Reading the interface between an antibody Fv and an arsenate reductase family protein

The starting design was an antibody Fv that sat across several helices and adjoining loops of its target, an arsenate reductase family protein. All structures here were predicted, and every effect rests on a computed assessment of the interface, not a measurement.

Target sequence: MTPLFLQYPACSTCQKAKKWLIENNIEYTNRLIVEDNPTVEELKAWIPRSGLPIKKFFNTSGLVYKELKLSEKLPSMTEEEQIALLATNGKLVKRPLVVTDSFVLVGFKPDEWEKLK

Starting design: VH: DVQLQESGPSLVKPSQTLSLTCSVTGDSIIYVENSWIRKFPGNRLEYMGYVPVANLTLYNPSLKSRISITRDTSKNQYYLDLNSVTTEDTATYYCANQQLKYWGQGTLVTVSA VL: DIVLTQSPATLSVTPGNSVSLSCRASQSVELELHWYQQKSHESPRLLIKAVSRLMSGIPSRFSGSGSGTDFTLSINSVETEDFGMYFCQQDYGFPETFGGGTKLEIK

Structure prediction before any mutation:
Amino acid sequence: MTPLFLQYPACSTCQKAKKWLIENNIEYTNRLIVEDNPTVEELKAWIPRSGLPIKKFFNTSGLVYKELKLSEKLPSMTEEEQIALLATNGKLVKRPLVVTDSFVLVGFKPDEWEKLK
Amino acid sequence: DVQLQESGPSLVKPSQTLSLTCSVTGDSIIYVENSWIRKFPGNRLEYMGYVPVANLTLYNPSLKSRISITRDTSKNQYYLDLNSVTTEDTATYYCANQQLKYWGQGTLVTVSA
Amino acid sequence: DIVLTQSPATLSVTPGNSVSLSCRASQSVELELHWYQQKSHESPRLLIKAVSRLMSGIPSRFSGSGSGTDFTLSINSVETEDFGMYFCQQDYGFPETFGGGTKLEIK
């Protein structure tokens, strides 16, 4: 499976990740995370495949996260409610993401991204 | 095919509460942002607020003390209550969802004595 | 609030000619600038999402460009069904805001 790269073009971290993929000759399918945001079904599959807690999928530095005061609200929400919330707005989702058949990478971390080679 | 339809009174007296319903068919309101927008005479559009999942809401500060947006996922409906209306609240009210991709037809609400 | 200023307020054009509509934001909205068309007695119709992404079913004569604070909607070879109001809208900051609109009318 060709890796799926979910990114936001105005985000500097996404730009660095894209440059890294190109420099390492990694083919990928591009997906715009805000315009073509993850679905509930995708998140239900990707979160366990990442091995990370659901909180890591939230864009905690983002304006929408702050405006909704999610740092205060998320602890009282069920995981099902949090997944539904992430699906409502791609600006809430941590980027970039890389999705493969066997693993999901959340945020750009070059050491962890070596798995793509 | 997603369809939205506003319903409610077309005439409201000053100081009363304007209450509108948005009925949605063709898709669930659970996984999308559900919004209210109004268009004043003279073509000025104002984003009023939205309700995401888990009963979180975010309201335009110009309306904060007067506005309430709620939803009922079992009926696939969401609602607008605007308290203490004046003639300046006369507008066409729209419901919209999915980042304003889908809009209802709009309903003109006139506030007059 | 982020103010969106549209110009011109009215644009008269003969069908077949091309036009450009301007939207200027009071601060950067990155790529979170969207364009709507509204004809008389109709609801707004989303034309272009995120500056340049043409929505399904919208004719290819429509295009968008810009970034940051300066944005343009272009219509190549205007057709009679294109006349009406055009609004830009931002959802970078809350509250979301709309421009004052440009009326596109027959010359």

Numbering runs sequentially along each chain. The heavy chain covered a largely hydrophobic patch formed by target V40, L68, A84 and L85. The light chain reached target Y8, P9 and A10, while light-chain E32 and D91 formed salt bridges with target K91.

The first variant combined heavy-chain L58H with light-chain Y92K. The leucine had rested against target E67 and L68, the tyrosine against L63. Predicted affinity fell sharply. Histidine kept only the E67 contact, while lysine still reached L63. Both replacements put more polar groups beside target leucines, a plausible cost, though their effects could not be separated.

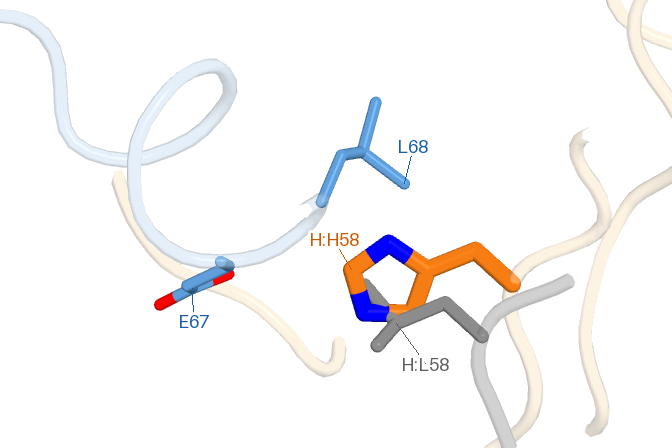
Heavy-chain L58H beside target E67 and L68, with the old side chain gray, the new one orange and target residues blue. In every panel, a dashed line is a polar contact in that particular model; the text follows the consensus of the predictions, so the two can differ.

Light-chain E32D shortened a CDR-L1 glutamate that bonded to target Y8 and K91. Modelled affinity held steady. Aspartate lost the Y8 hydrogen bond and the packing but kept the salt bridge, suggesting that the longer reach was dispensable. The starting design was retained.

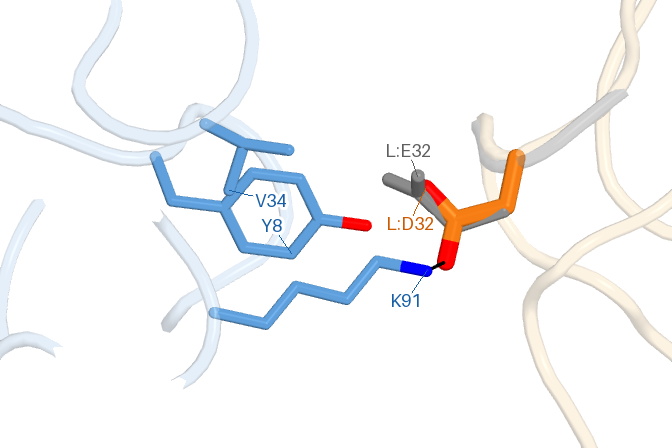
Light-chain E32D with target Y8, V34 and K91.

Heavy-chain Y31M replaced a ring lying on target V40 and A84, while light-chain K49Y changed a framework lysine that grazed target E35. A large fall in predicted affinity followed. Methionine kept both neighbors, and the new tyrosine packed against E35 as light-chain R53 ceased to. These contacts did not explain so large a loss.

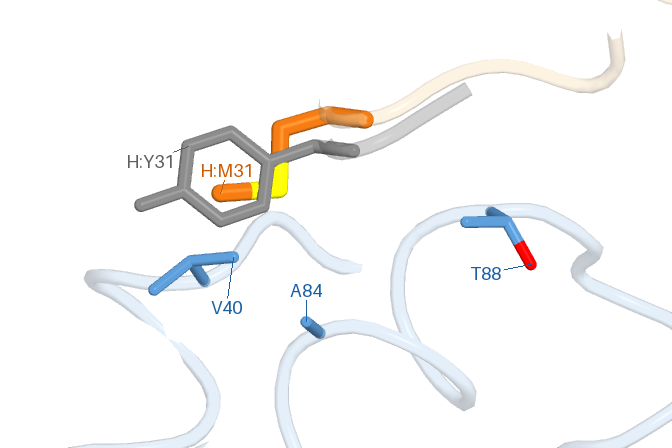
Heavy-chain Y31M with target V40, A84 and T88.

Next came heavy-chain Q99H with light-chain E96D. The CDR-H3 glutamine had hydrogen-bonded to the backbone of target T88, whereas the glutamate had no lasting target contact. Predicted affinity rose, and both replacements were carried forward. Histidine kept the bond and added packing against target N89, which heavy-chain E33 gave up. The ring may have fitted better there, although the aspartate, still without a target partner, could have helped indirectly.

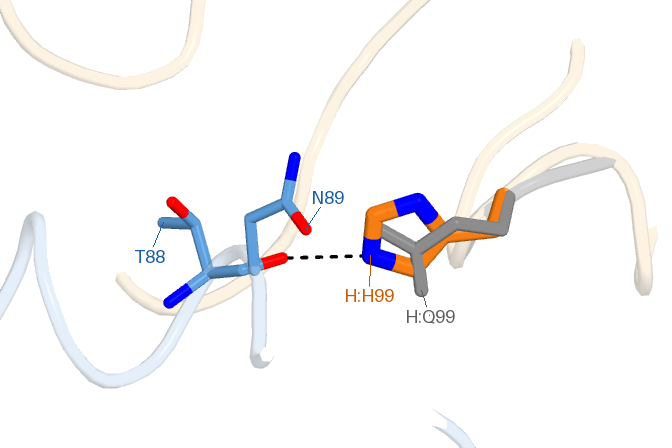
Heavy-chain Q99H with target T88 and N89.

Light-chain E32Q removed the charge from the glutamate that engaged target Y8 and K91. Computed affinity fell relative to the best design so far. Glutamine kept only the Y8 hydrogen bond. In this setting, losing the salt bridge and packing apparently outweighed any relief from repulsion by nearby target E35.

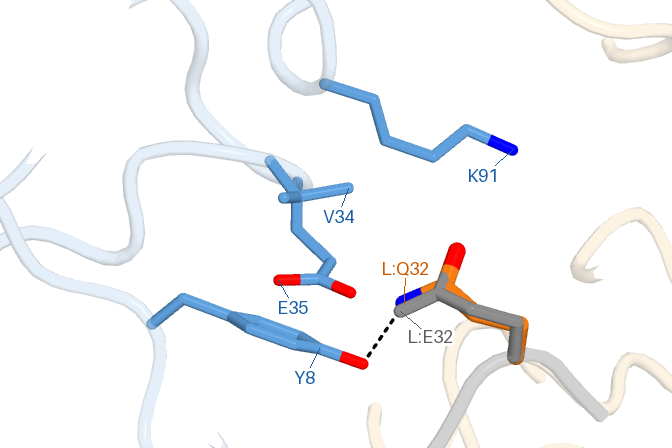
Light-chain E32Q with target Y8, V34, E35 and K91.

Heavy-chain P52G removed a CDR-H2 ring that touched target L85 and T88. Predicted affinity barely moved, and proline stayed. Glycine made no stable contact and some packing elsewhere disappeared, but heavy-chain Y31 gained a hydrogen bond to target E80 and heavy-chain V53 reached target E81, perhaps compensating.

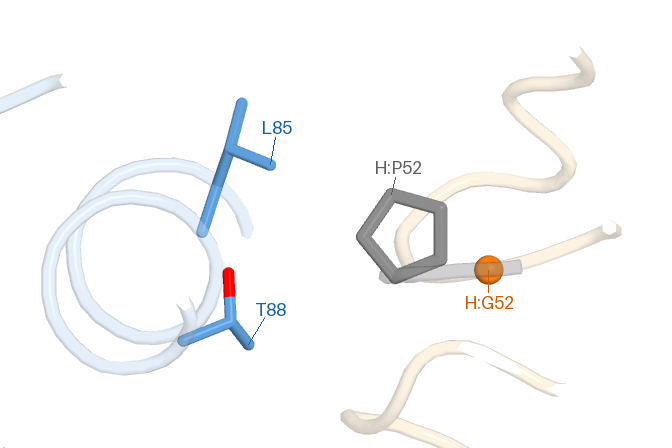
Heavy-chain P52G with target L85 and T88.

Light-chain G93D added an acid in CDR-L3, where glycine had only brushed target E67. The variant's modelled affinity fell. Aspartate packed against target L63 but brought its negative charge close to E67, so repulsion probably cost more than the contact returned.

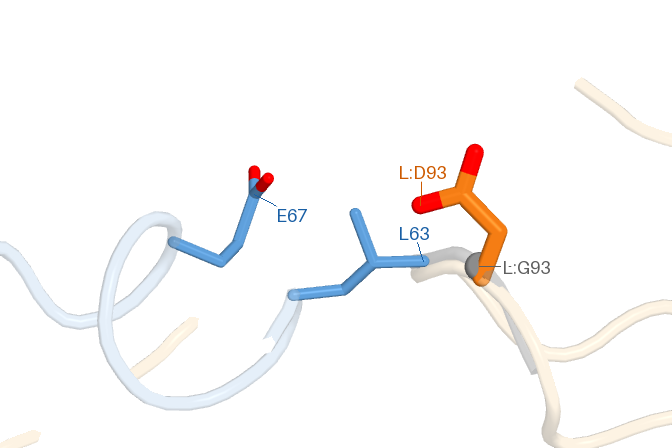
Light-chain G93D with target L63 and E67.

Heavy-chain E33K reversed a CDR-H1 charge that now lay at the fringe of target T88 and N89. Predicted affinity was essentially unchanged, and the replacement was dropped. Lysine merely skimmed T88, suggesting that neither charge had an important partner.

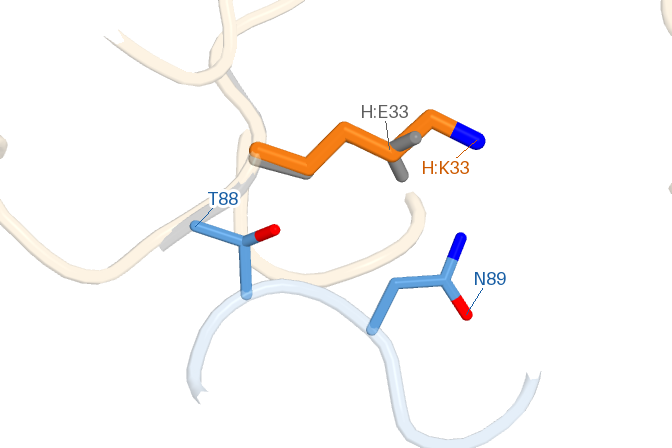
Heavy-chain E33K with target T88 and N89.

Heavy-chain P52V put a branched side chain in place of the proline on target L85 and T88. Computed affinity rose, making this the best design so far. Valine itself only grazed L85, but heavy-chain Y50 took over target L68 from heavy-chain L56 and L58, and heavy-chain V53 gained target E81. The benefit probably came from resettling the loop in a way that glycine had not fully achieved.

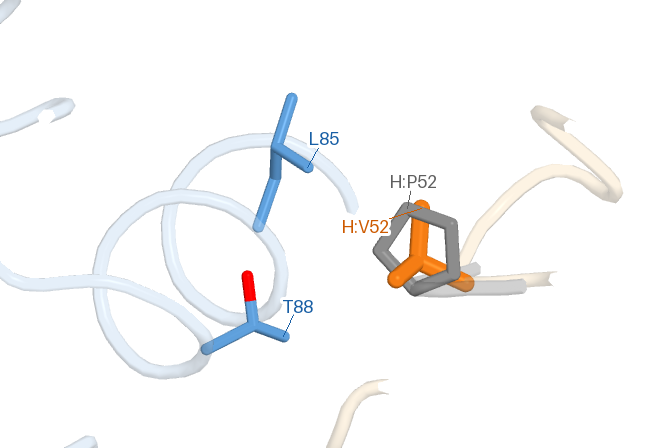
Heavy-chain P52V with target L85 and T88.

Heavy-chain Y31F/Y50G came with light-chain R53K. The first tyrosine had touched target V40 and A84, the second L68, and the arginine E35. Predicted affinity fell steeply. Phenylalanine kept only A84, glycine and lysine had no lasting contacts, and light-chain F94 lost its backbone hydrogen bond to target E67. Removing a whole ring may have left a cavity, but no replacement was tested alone.

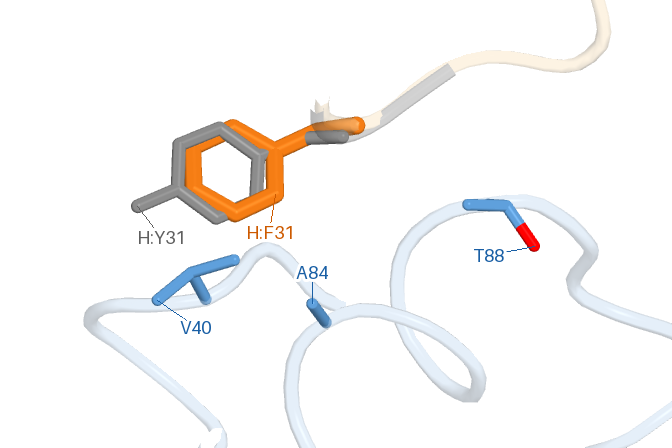
Heavy-chain Y31F with target V40, A84 and T88.

Heavy-chain V53R/L58H changed the valine nestled against target E81, A84 and L85 and the leucine on target E67. Modelled affinity fell far, and the Fv could no longer be placed reliably, so no new contacts could be read. Arginine may have been too large and polar for the site, though heavy-chain L58H had also featured in an earlier large loss.

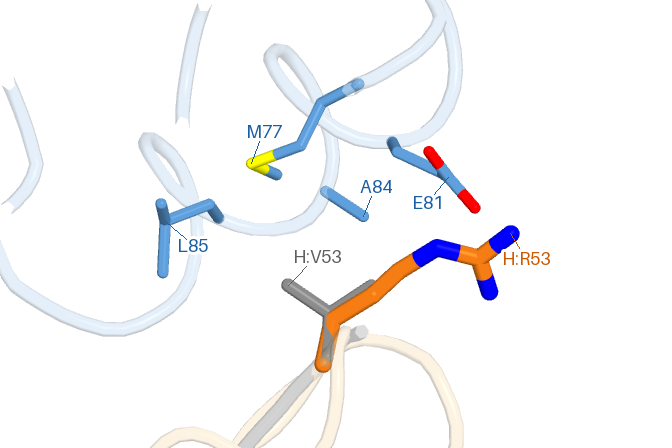
Heavy-chain V53R with target M77, E81, A84 and L85.

Heavy-chain V53L enlarged that same valine, alongside light-chain L31M/D91T, whose original residues had touched target P9 and paired with target K91, respectively. The fall in predicted affinity was large. The new leucine traded target A84 for M77, methionine left P9, and threonine kept the backbone hydrogen bond to K91 without the salt bridge. That lost charge pair was one likely cause among several, since contacts with target Y8, V40 and L63 also disappeared.

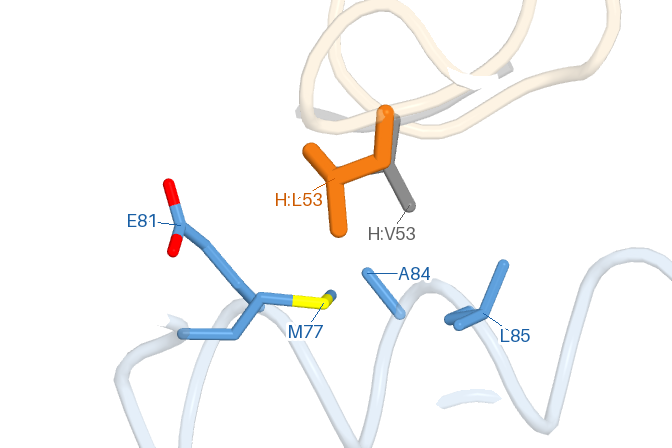
Heavy-chain V53L with target M77, E81, A84 and L85.

Heavy-chain E33T put a small neutral residue where glutamate lightly touched target T88. Computed affinity stayed level, and glutamate was kept. Threonine made the same marginal contact, reinforcing the impression of a tolerant position.

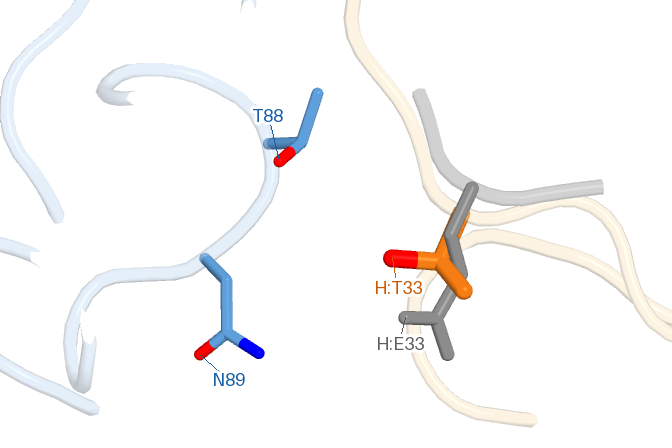
Heavy-chain E33T with target T88 and N89.

Light-chain E30W/G93K replaced a glutamate that hydrogen-bonded to target Y8 and touched A10, along with the glycine near target E67. There was no clear change in predicted affinity, and neither replacement was adopted. Tryptophan kept only A10, while lysine brushed target L63 and E67. Tolerance of lysine fitted the idea that aspartate's charge had been the problem there, although the two replacements might have offset each other.

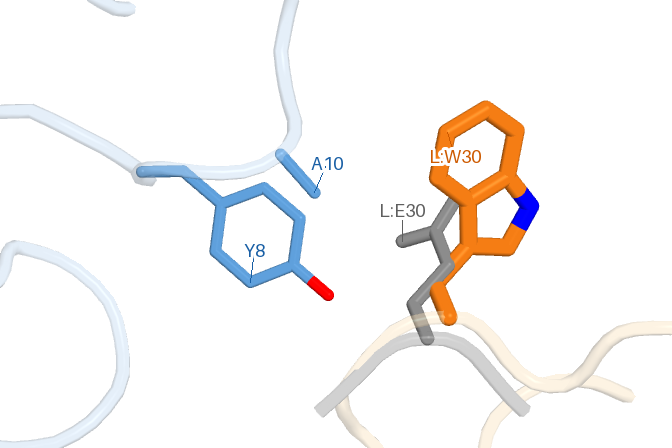
Light-chain E30W with target Y8 and A10.

Heavy-chain I30Y/A54P/L56M altered CDR-H1 and CDR-H2. Isoleucine had lacked a stable contact, alanine had touched target M77, and leucine had lain on target K73 and L85. Predicted affinity rose, and all three were carried forward. Tyrosine hydrogen-bonded to target E80 and packed against it and A84, proline added target E81, and methionine added target L68 and L70. Flexible methionine plausibly suited this leucine cluster, but each replacement widened the interface, so the credit belonged to the set.

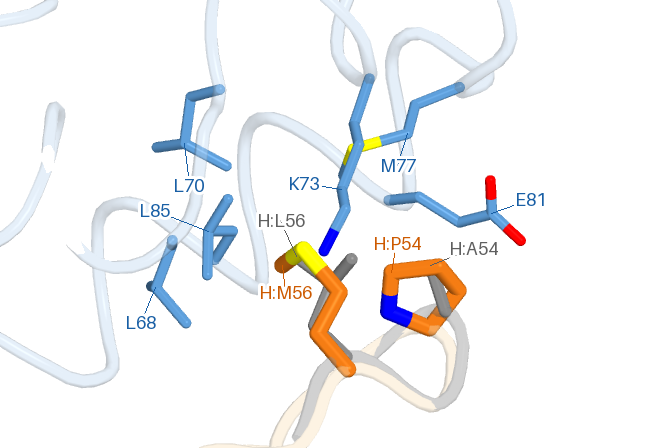
Heavy-chain A54P/L56M with target L68, L70, K73, M77, E81 and L85.

Heavy-chain V53F/M56K changed the valine on target E81, A84 and L85 and the methionine lying among the target leucines and K73. Modelled affinity fell sharply, and no dependable binding arrangement emerged. Phenylalanine may have crowded the helix, while lysine would have brought a charge into a hydrophobic patch beside another lysine.

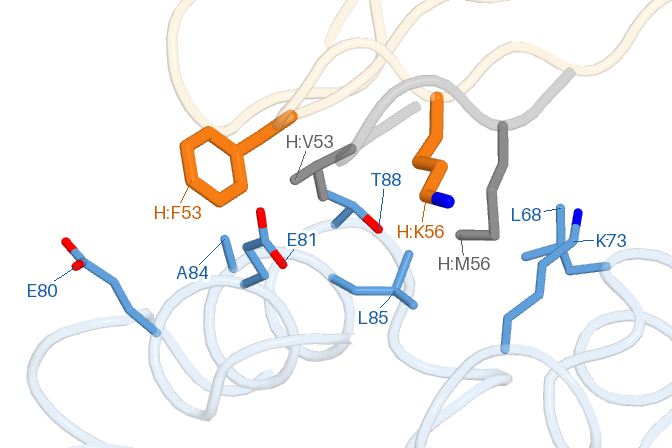
Heavy-chain V53F/M56K with target L68, K73, E81, A84 and L85.

Light-chain E32Q was then tried on the updated design, where glutamate still engaged target Y8 and K91. This time predicted affinity was about the same, and glutamate stayed. Glutamine now hydrogen-bonded to both residues and packed against K91. Across the replacements at this position, keeping some hold on K91 seemed to matter more than the charge itself.

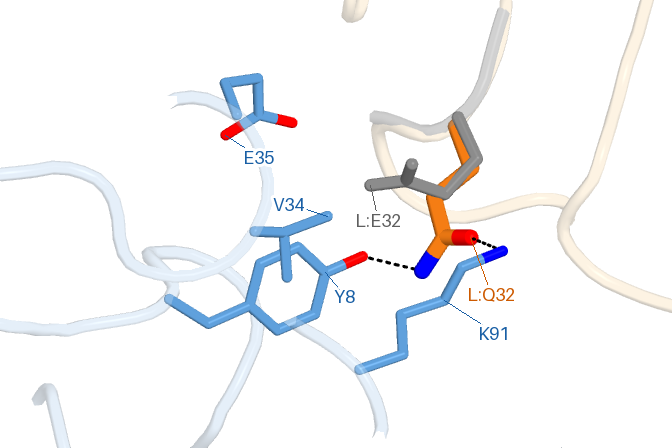
Light-chain E32Q beside target Y8, V34, E35 and K91.

The best design overall carried heavy-chain I30Y/P52V/A54P/L56M/Q99H and light-chain E96D. Its predicted affinity was far above that of the start, and its interface was modelled with confidence.

Final design: VH: DVQLQESGPSLVKPSQTLSLTCSVTGDSIYYVENSWIRKFPGNRLEYMGYVVVPNMTLYNPSLKSRISITRDTSKNQYYLDLNSVTTEDTATYYCANQHLKYWGQGTLVTVSA VL: DIVLTQSPATLSVTPGNSVSLSCRASQSVELELHWYQQKSHESPRLLIKAVSRLMSGIPSRFSGSGSGTDFTLSINSVETEDFGMYFCQQDYGFPDTFGGGTKLEIK

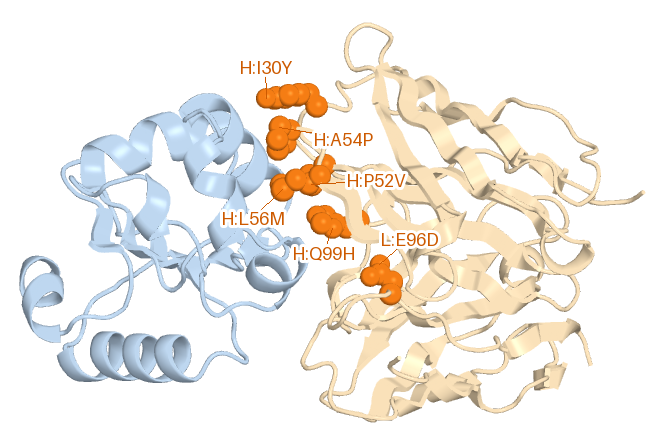
The final complex, with the target pale blue, the binder pale orange and side chains that differ from the start as orange spheres.

The predictions favored close hydrophobic coverage of target L68, L70, M77, A84 and L85, supplied by heavy-chain Y50, compact V52, V53 and P54, and flexible M56. Around that patch, they favored designs with heavy-chain Y30 bonding to target E80, heavy-chain Y31 on target V40, and heavy-chain H99 against target T88 and N89. They also favored keeping target K91 engaged, with an acid at light-chain position 91 and an acid or well-placed amide at light-chain position 32. Heavy-chain position 33 was permissive.

The clearest thing to avoid was an acid at light-chain position 93, beside target E67. Larger residues at heavy-chain 53, polar or charged ones at heavy-chain 56 and 58, and loss of the interface tyrosines all accompanied large predicted losses, but only in combined variants, so each remained a suspect and not an established cause.